Designing a minibinder against a Pseudomonas DUF2591 protein

This site posed a problem of mixed chemistry. Aromatic side chains lay among acidic and basic ones along a strand and its neighboring loops and helices, so a binder had to cover nonpolar surface while accommodating charges and backbone polar groups. The target was a DUF2591 domain-containing protein from Pseudomonas. All structures and outcomes here were computed, and none was tested experimentally.

Target sequence: MNRMVSVRTEELAGPALDWAIETIEGSPQPSAGQLQLFAQVDAEQLIEKYGVWVERGYHYPWLAATDKEPWHRMDGETRTIAVFRAVVWSKHGPNVKVPAELFQQ

Starting binder, 80 residues: GKIEIVSATLRRTPRGNMMFAVRVKLDDDDEIAEFAIGAKNTDDPEEIERLREEAIERGKEKFKYYLRHRRRRRRRRRRQ

Predicted complex (target, then binder):
Amino acid sequence: MNRMVSVRTEELAGPALDWAIETIEGSPQPSAGQLQLFAQVDAEQLIEKYGVWVERGYHYPWLAATDKEPWHRMDGETRTIAVFRAVVWSKHGPNVKVPAELFQQ
Amino acid sequence: GKIEIVSATLRRTPRGNMMFAVRVKLDDDDEIAEFAIGAKNTDDPEEIERLREEAIERGKEKFKYYLRHRRRRRRRRRRQ
Repeated sequence: MNRMVSVRTEELAGPALDWAIETIEGSPQPSAGQLQLFAQVDAEQLIEKYGVWVERGYHYPWLAATDKEPWHRMDGETRTIAVFRAVVWSKHGPNVKVPAELFQQ
Repeated sequence: GKIEIVSATLRRTPRGNMMFAVRVKLDDDDEIAEFAIGAKNTDDPEEIERLREEAIERGKEKFKYYLRHRRRRRRRRRRQ
């Protein structure tokens, strides 16, 4: 296991965000090889499971909040990003630890 | 472009809230806006359909408001 780094949930993107979701919904310890492959968690499954309130208008970021904390809306440039961040926030709050290797770009 | 309703999907949340996901677009634009409209909880099919129609109207209102704001942004970009 490589070093873990703390990342703000509202800034999670790409492989780090995918990893965080996978640890919540699927494998708690995805292998390094799986960091290149996204699991089959999609936004619609999370929206149903966590009662996610999601909105978007043209030229506005997507906004999402889980039913548990509907007052804390997370944003994202895509619907999936907003929904994923909202779920991570509901589970881990403002910060989450992810493998450092996910930020080697 | 004319306002077009793509869908108005009923969702029930784990905490017992009822809402409609209203997806709306302009007929000449591929992008789809989405709004989450809360509704009173009910299992009555007739009441659900009434609430769906209310949610659709609410979504159109939110979309019209957003469209006015978007037009101002497009005009400012053209002047640059």

In the starting model, the binder's first two strands and the loop between them met target E44, I47, Y50, G51, W53 and D67. Its third strand ran beside the target's W53 to R56 stretch, and its helix reached target E55, Y58 and H59. Each mutant was made from, and compared with, the baseline, meaning the best design up to that point.

1. A36N with R73Q ranked far below the baseline, and no reliable complex was predicted. Binder A36, in the third strand, had rested against target W53 and made a backbone hydrogen bond to target E55. R73, in the helix, had bonded to the backbone of target Y58 and touched H59. Asparagine may have crowded the strand contact, or the shorter glutamine may have fallen short of the target loop.

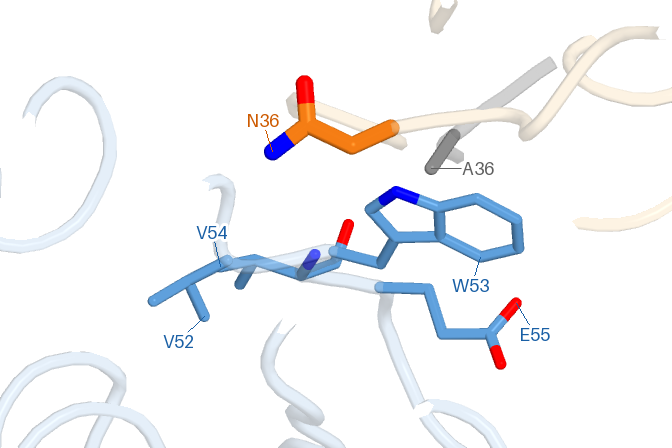
A36N beside target V52, W53, V54 and E55, with the old side chain in gray, the new one in orange and target residues in blue. Throughout, dashed lines are the polar contacts of just the one model drawn; the text counts only contacts that most of the models share.

2. D29F with E31I underperformed badly in silico, leaving the binder's placement uncertain. Both positions lay in a binder loop, where D29 had no lasting target contact and E31 only grazed target R56. Those contacts did not explain so large a loss, though replacing exposed acids with hydrophobic residues could have disturbed the loop.

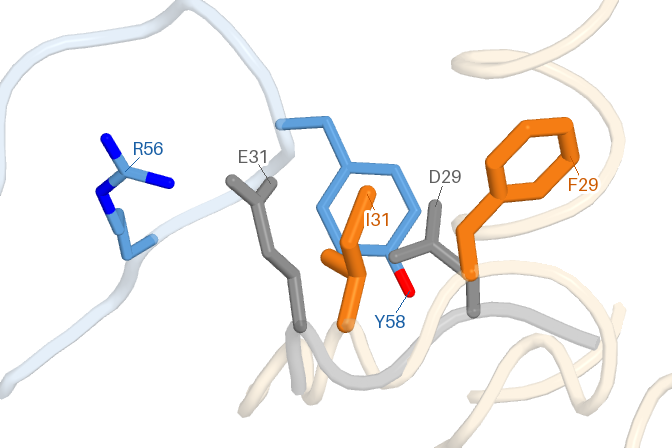
E31I and D29F laid onto the baseline pose, with target R56 and Y58.

3. N17L with Y65I outperformed the starting design in silico and became the baseline. In the binder's second strand, N17 had hydrogen-bonded to target D67, whereas L17 lay against target W53. In the helix, Y65 had made no stable contact, whereas I65 met target Y58. Binder T13 also reached target W53, and P14 added target G51 and D67, although R15 lost target K68. Covering aromatic rings with aliphatic side chains plausibly outweighed the lost bond, but the credit belonged to the pair.

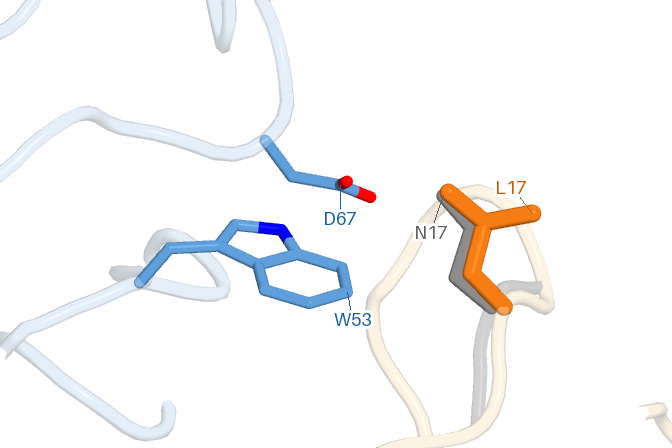
N17L with target W53 and D67.

4. R15Q with A39G scored far below the baseline. Binder R15, in the loop after the first strand, had lain against target D67 and shared backbone hydrogen bonds with it, while Q15 scarcely reached it. Binder P14 lost target G51, and A36 lost its bond to target E55. Position 39 had no persistent contact in either form, although glycine could have loosened its loop.

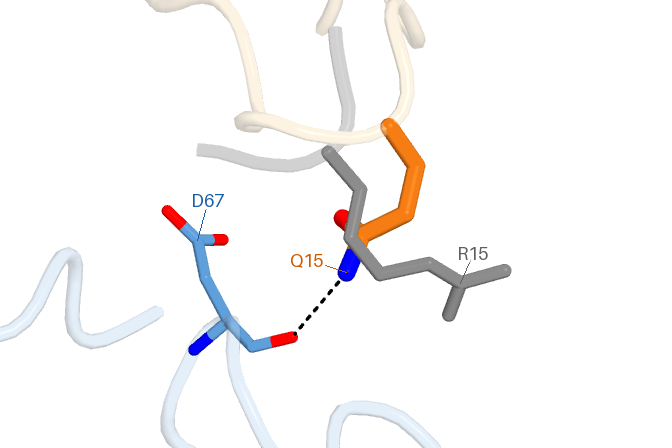
R15Q near target D67, with the old binder laid onto the new pose.

5. P14A with H69Y was expected to hurt binding severely. Binder P14 had nestled against target Y50, G51 and D67, but alanine held none of them. Binder T13 lost target W53 and R15 lost a backbone bond to target D67, though L17 gained contact with that aspartate. In the helix, Y69 met target Y58 and H59 just as histidine had. The damage therefore appeared to center on the loop, which proline's ring may have held in shape.

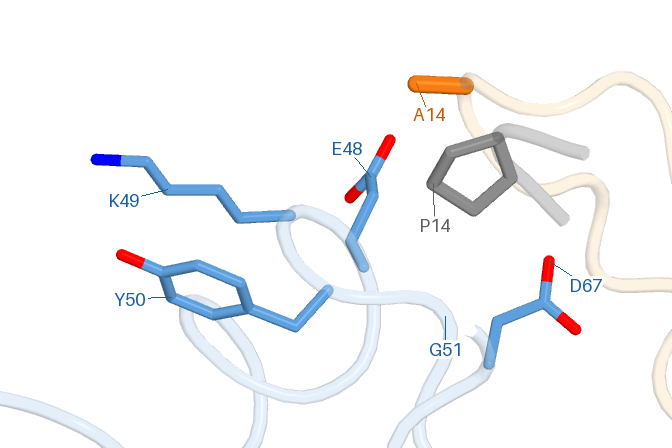
P14A beside target E48, K49, Y50, G51 and D67.

6. I32V with H69Y ranked level with the baseline and was not kept. Either residue at binder loop position 32 only brushed target W62, and Y69 again preserved the contacts with target Y58 and H59. Binder R15 gained target K68 but gave up a bond to the backbone of target D67. Since tyrosine seemed tolerated at 69, P14A became the likelier cause of the preceding loss.

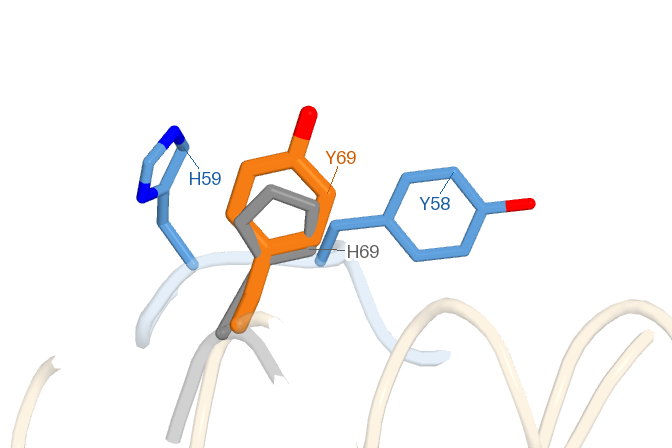
H69Y with target Y58 and H59.

7. P14A with R15Q ranked much lower, with no dependable binding mode. These adjacent binder residues had together engaged target Y50, G51 and D67. Each mutation had already appeared in a weaker mutant, and combining them probably removed both the loop's rigidity and much of its hold on the aspartate.

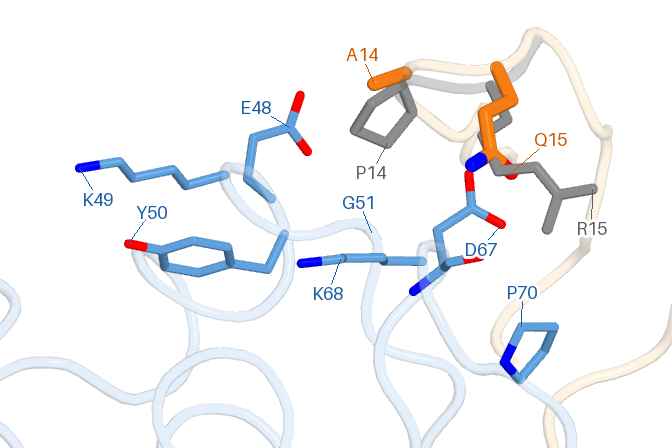
R15Q and P14A laid onto the baseline pose, near target Y50, G51, D67 and K68.

8. R23W with K62L fell far below the baseline in silico and could not be placed with confidence. Binder R23, in the second strand, had sat near the like-charged target R79. K62, in the helix, had formed a salt bridge with target E55 and touched Y58. Any relief of repulsion was apparently outweighed, perhaps by tryptophan's bulk or by leucine's inability to pair with an acid.

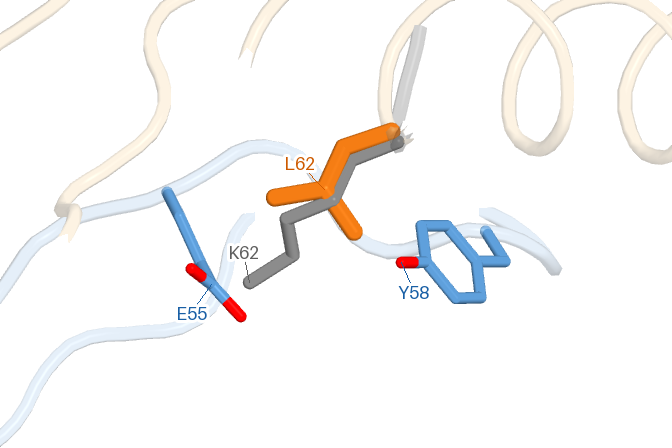
K62L laid onto the baseline pose, with target E55 and Y58.

9. T13V with L17I underperformed by a wide margin in silico. At the end of the binder's first strand, T13 had touched target W53 and hydrogen-bonded to D67, while V13 only skimmed target G51. I17 still met target W53, but binder P14 lost target Y50 and G51, and R15 lost a backbone bond to target D67. The missing hydroxyl or isoleucine's branching near the backbone might have shifted the loop.

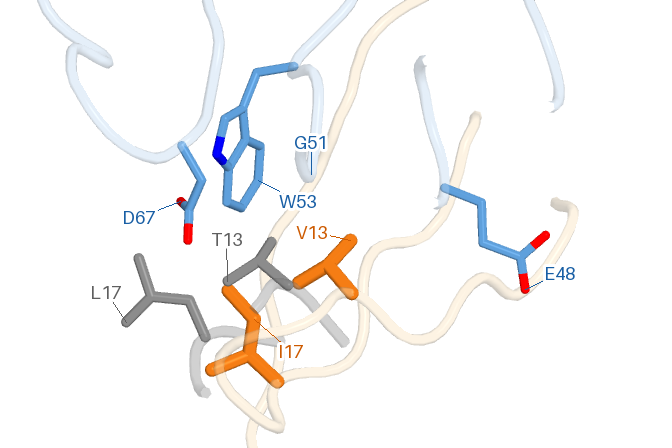
T13V and L17I with target E48, G51, W53 and D67.

10. E34D with K62R scored far below the baseline, and its docking was unresolved. Binder E34, in the third strand, had paired backbones with target R56, lain against W62 and formed a salt bridge with R79. Binder K62 had engaged target E55 and Y58. Both charges were conserved, which suggested that geometry mattered: aspartate may have been too short, or arginine too bulky.

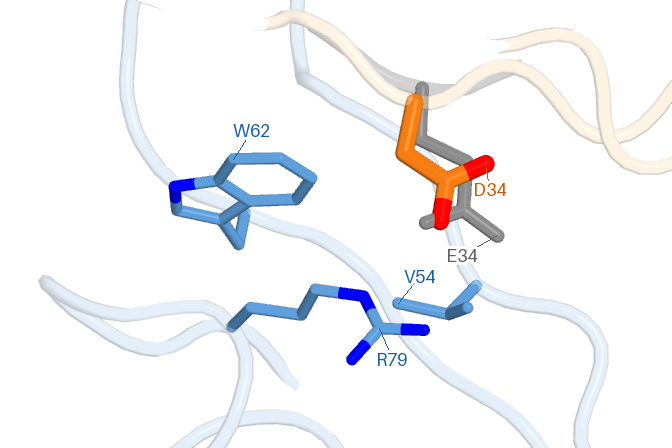
E34D laid onto the baseline pose, with target V54, W62 and R79.

11. T13K with P14Y was predicted to hurt binding greatly. Binder K13 kept none of threonine's contacts with target W53 and D67, despite a charge that might have suited the aspartate. Y14 touched target D67 but lost proline's contacts with Y50 and G51, and binder R15 lost its packing and a backbone bond to target D67. The larger side chains seemed a poor fit for this compact turn.

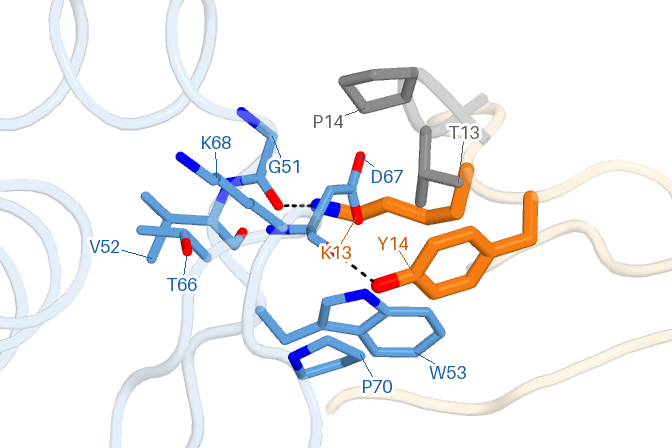
P14Y and T13K near target G51, W53 and D67, with the old binder laid onto the new pose.

12. P14N with R73M ranked far lower. Binder N14 left proline's place against target Y50, G51 and D67 and hardly touched target K49. M73 stayed against target Y60 and removed a like charge near R56, but could not reproduce arginine's bonds to the backbone of target Y58 and H59. Binder T13, R15 and K62 also lost contacts, so both ends of the interface appeared to suffer.

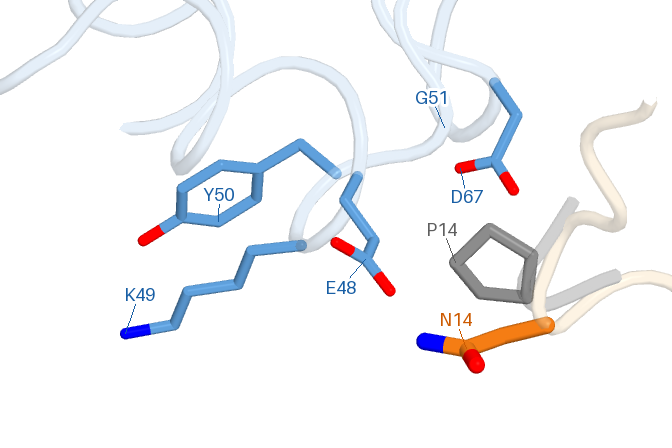
P14N beside target E48, K49, Y50, G51 and D67.

13. M19Q with F35W scored above the baseline and replaced it, joining N17L and Y65I. In the binder's second strand, Q19 lay on target W53 as methionine had. In the third, F35 had touched only target R56, whereas W35 spread across target E55, R56 and Y58 and hydrogen-bonded to the R56 backbone. Binder A36 exchanged its bond to target E55 for backbone pairing with V54, and binder K62 lost its salt bridge to target E55. Tryptophan's broader ring and NH donor offered a plausible explanation, although neither mutation was tested alone.

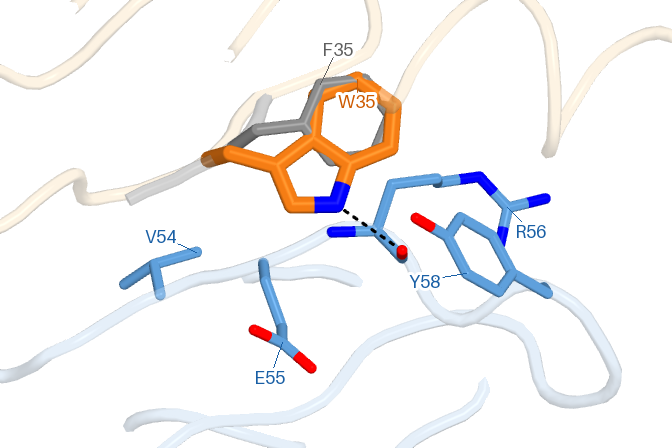
F35W with target V54, E55, R56 and Y58.

14. R11Y with R23S ranked far below the new baseline, yielding no trustworthy complex. Binder R11, in the first strand, had formed a salt bridge with target E44 and leaned on I47. Both binder arginines had been close to target R79, yet removing those like charges brought no net benefit. The lost pairing with target E44 may have mattered more.

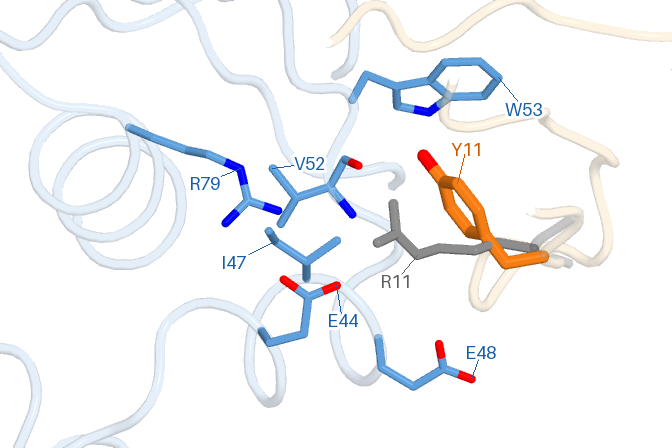
R11Y laid onto the baseline pose, near target E44, I47 and R79.

15. P14A with R15E underperformed heavily in silico, and no convincing pose emerged. In this baseline, binder R15 made a salt bridge with target D67 alongside its backbone bonds. Glutamate presumably turned that attraction into repulsion, while alanine removed the proline ring that had fitted against target Y50, G51 and D67.

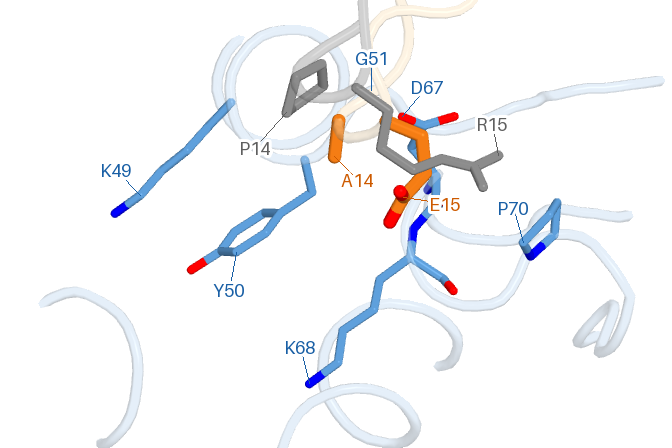
R15E and P14A laid onto the baseline pose, near target Y50, G51, D67 and K68.

16. T13V with I65V scored about the same as the baseline, which was retained. Binder V13 lost threonine's hydrogen bond to target D67 but still sat against target G51, W53 and D67, and V65 still reached target Y58. Binder E34 gained target V54, while P14 lost target G51. Shape thus seemed more important than the hydroxyl at 13. This cast suspicion on L17I in mutant 9, although the baseline had since changed.

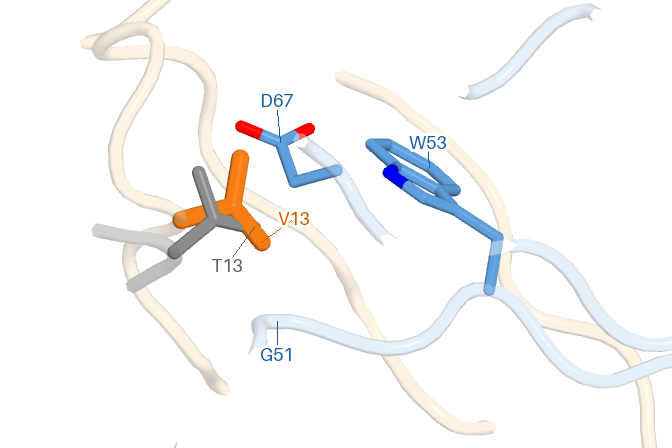
T13V with target G51, W53 and D67.

17. P14G with R73N was expected to hurt binding substantially. Binder G14 retained none of proline's contacts with target Y50, G51 and D67, and N73 lost arginine's bond to the target Y58 backbone. Binder T13 also lost target W53, and R15 lost its backbone bonds with target D67. Glycine probably left the loop too flexible, and asparagine was likely too short.

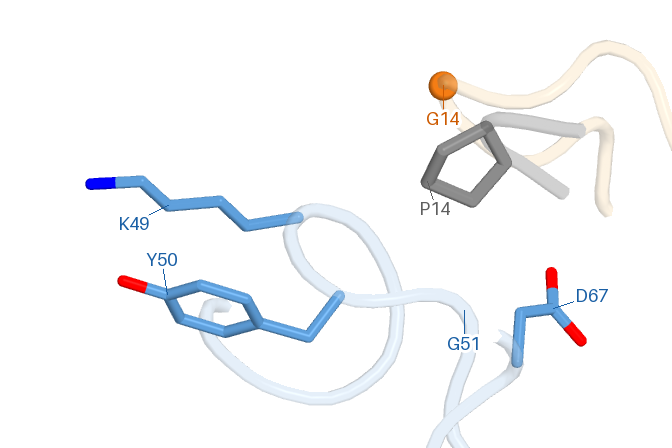
P14G beside target K49, Y50, G51 and D67.

18. E34Q with Y66F ranked much lower and produced no credible pose. Binder E34 had engaged target R56, W62 and R79, and glutamine kept its length but lacked the charge for the R79 salt bridge. In the helix, Y66 had rested on target R56 and Y58, and phenylalanine removed only its hydroxyl. The lost charge was the more obvious explanation, but the hydroxyl could not be ruled out.

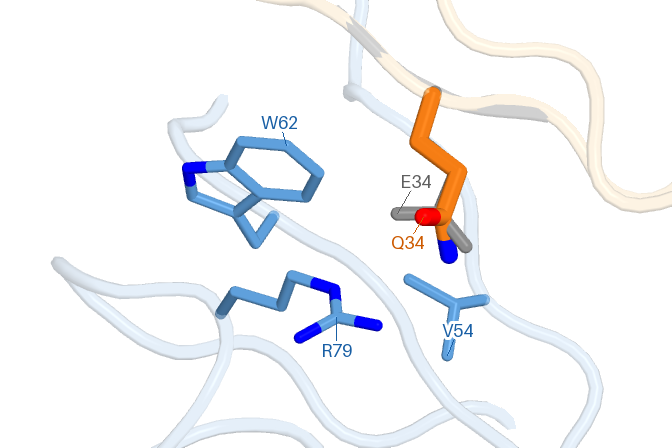
E34Q laid onto the baseline pose, with target V54, W62 and R79.

19. T13V with Y66A scored far below the baseline, with the binder's position left undetermined. Binder T13 had contacted target G51, W53 and D67, but valine had been tolerated there on this same baseline. That pointed to Y66A, which removed the ring that had covered target R56 and Y58.

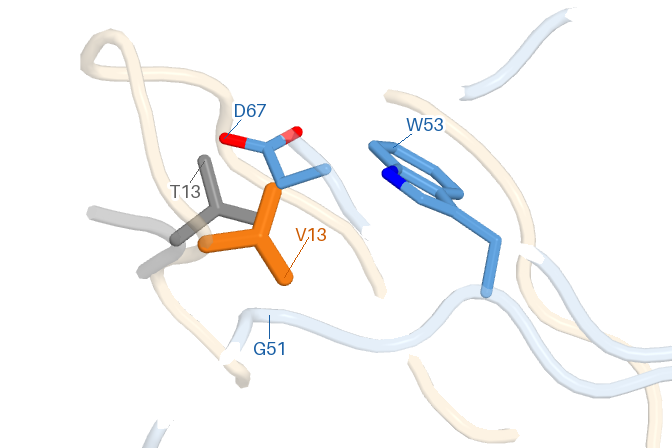
T13V laid onto the baseline pose, with target G51, W53 and D67.

The best design overall was mutant 13, carrying N17L, M19Q, F35W and Y65I. It ranked far higher than the starting binder, and its interface was predicted with confidence.

Final binder: GKIEIVSATLRRTPRGLMQFAVRVKLDDDDEIAEWAIGAKNTDDPEEIERLREEAIERGKEKFKIYLRHRRRRRRRRRRQ

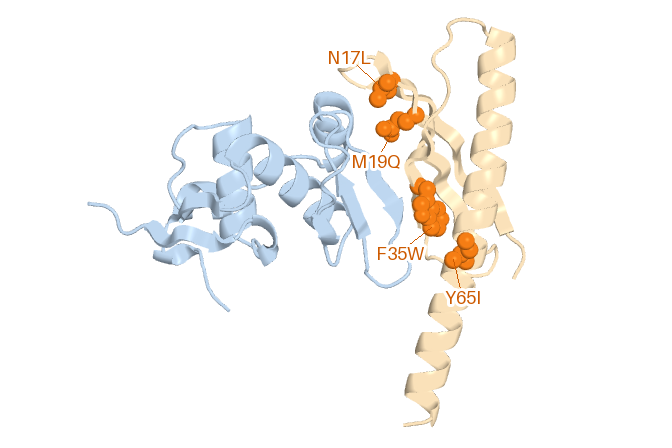
The final complex, with the target in pale blue, the binder in pale orange and side chains that differ from the start as orange spheres.

The predictions favored a binder that paired its backbone with target V54 and R56 and covered the aromatic residues on either side. Target W53 was suited by leucine at binder position 17, alongside Q19 and a small A36. Target R56 and Y58 were suited by tryptophan at 35 and tyrosine at 66, with isoleucine or valine at 65 and histidine or tyrosine at 69 also resting on Y58. Against target G51 and D67, the models preferred a compact threonine or valine at 13, proline at 14 and arginine at 15. Long charged side chains completed the interface: binder R11 for target E44, E34 for target R79, and R73 for the target Y58 backbone.

Because mutations came in pairs, most of these preferences were inferred. The predictions argued most consistently against replacing binder P14, and also against removing the charge at 15, shortening or neutralizing E34, replacing R73, stripping the ring from 66, or putting hydrophobic residues at both 29 and 31. Removing like charges near target R79 never paid off in the pairs tried.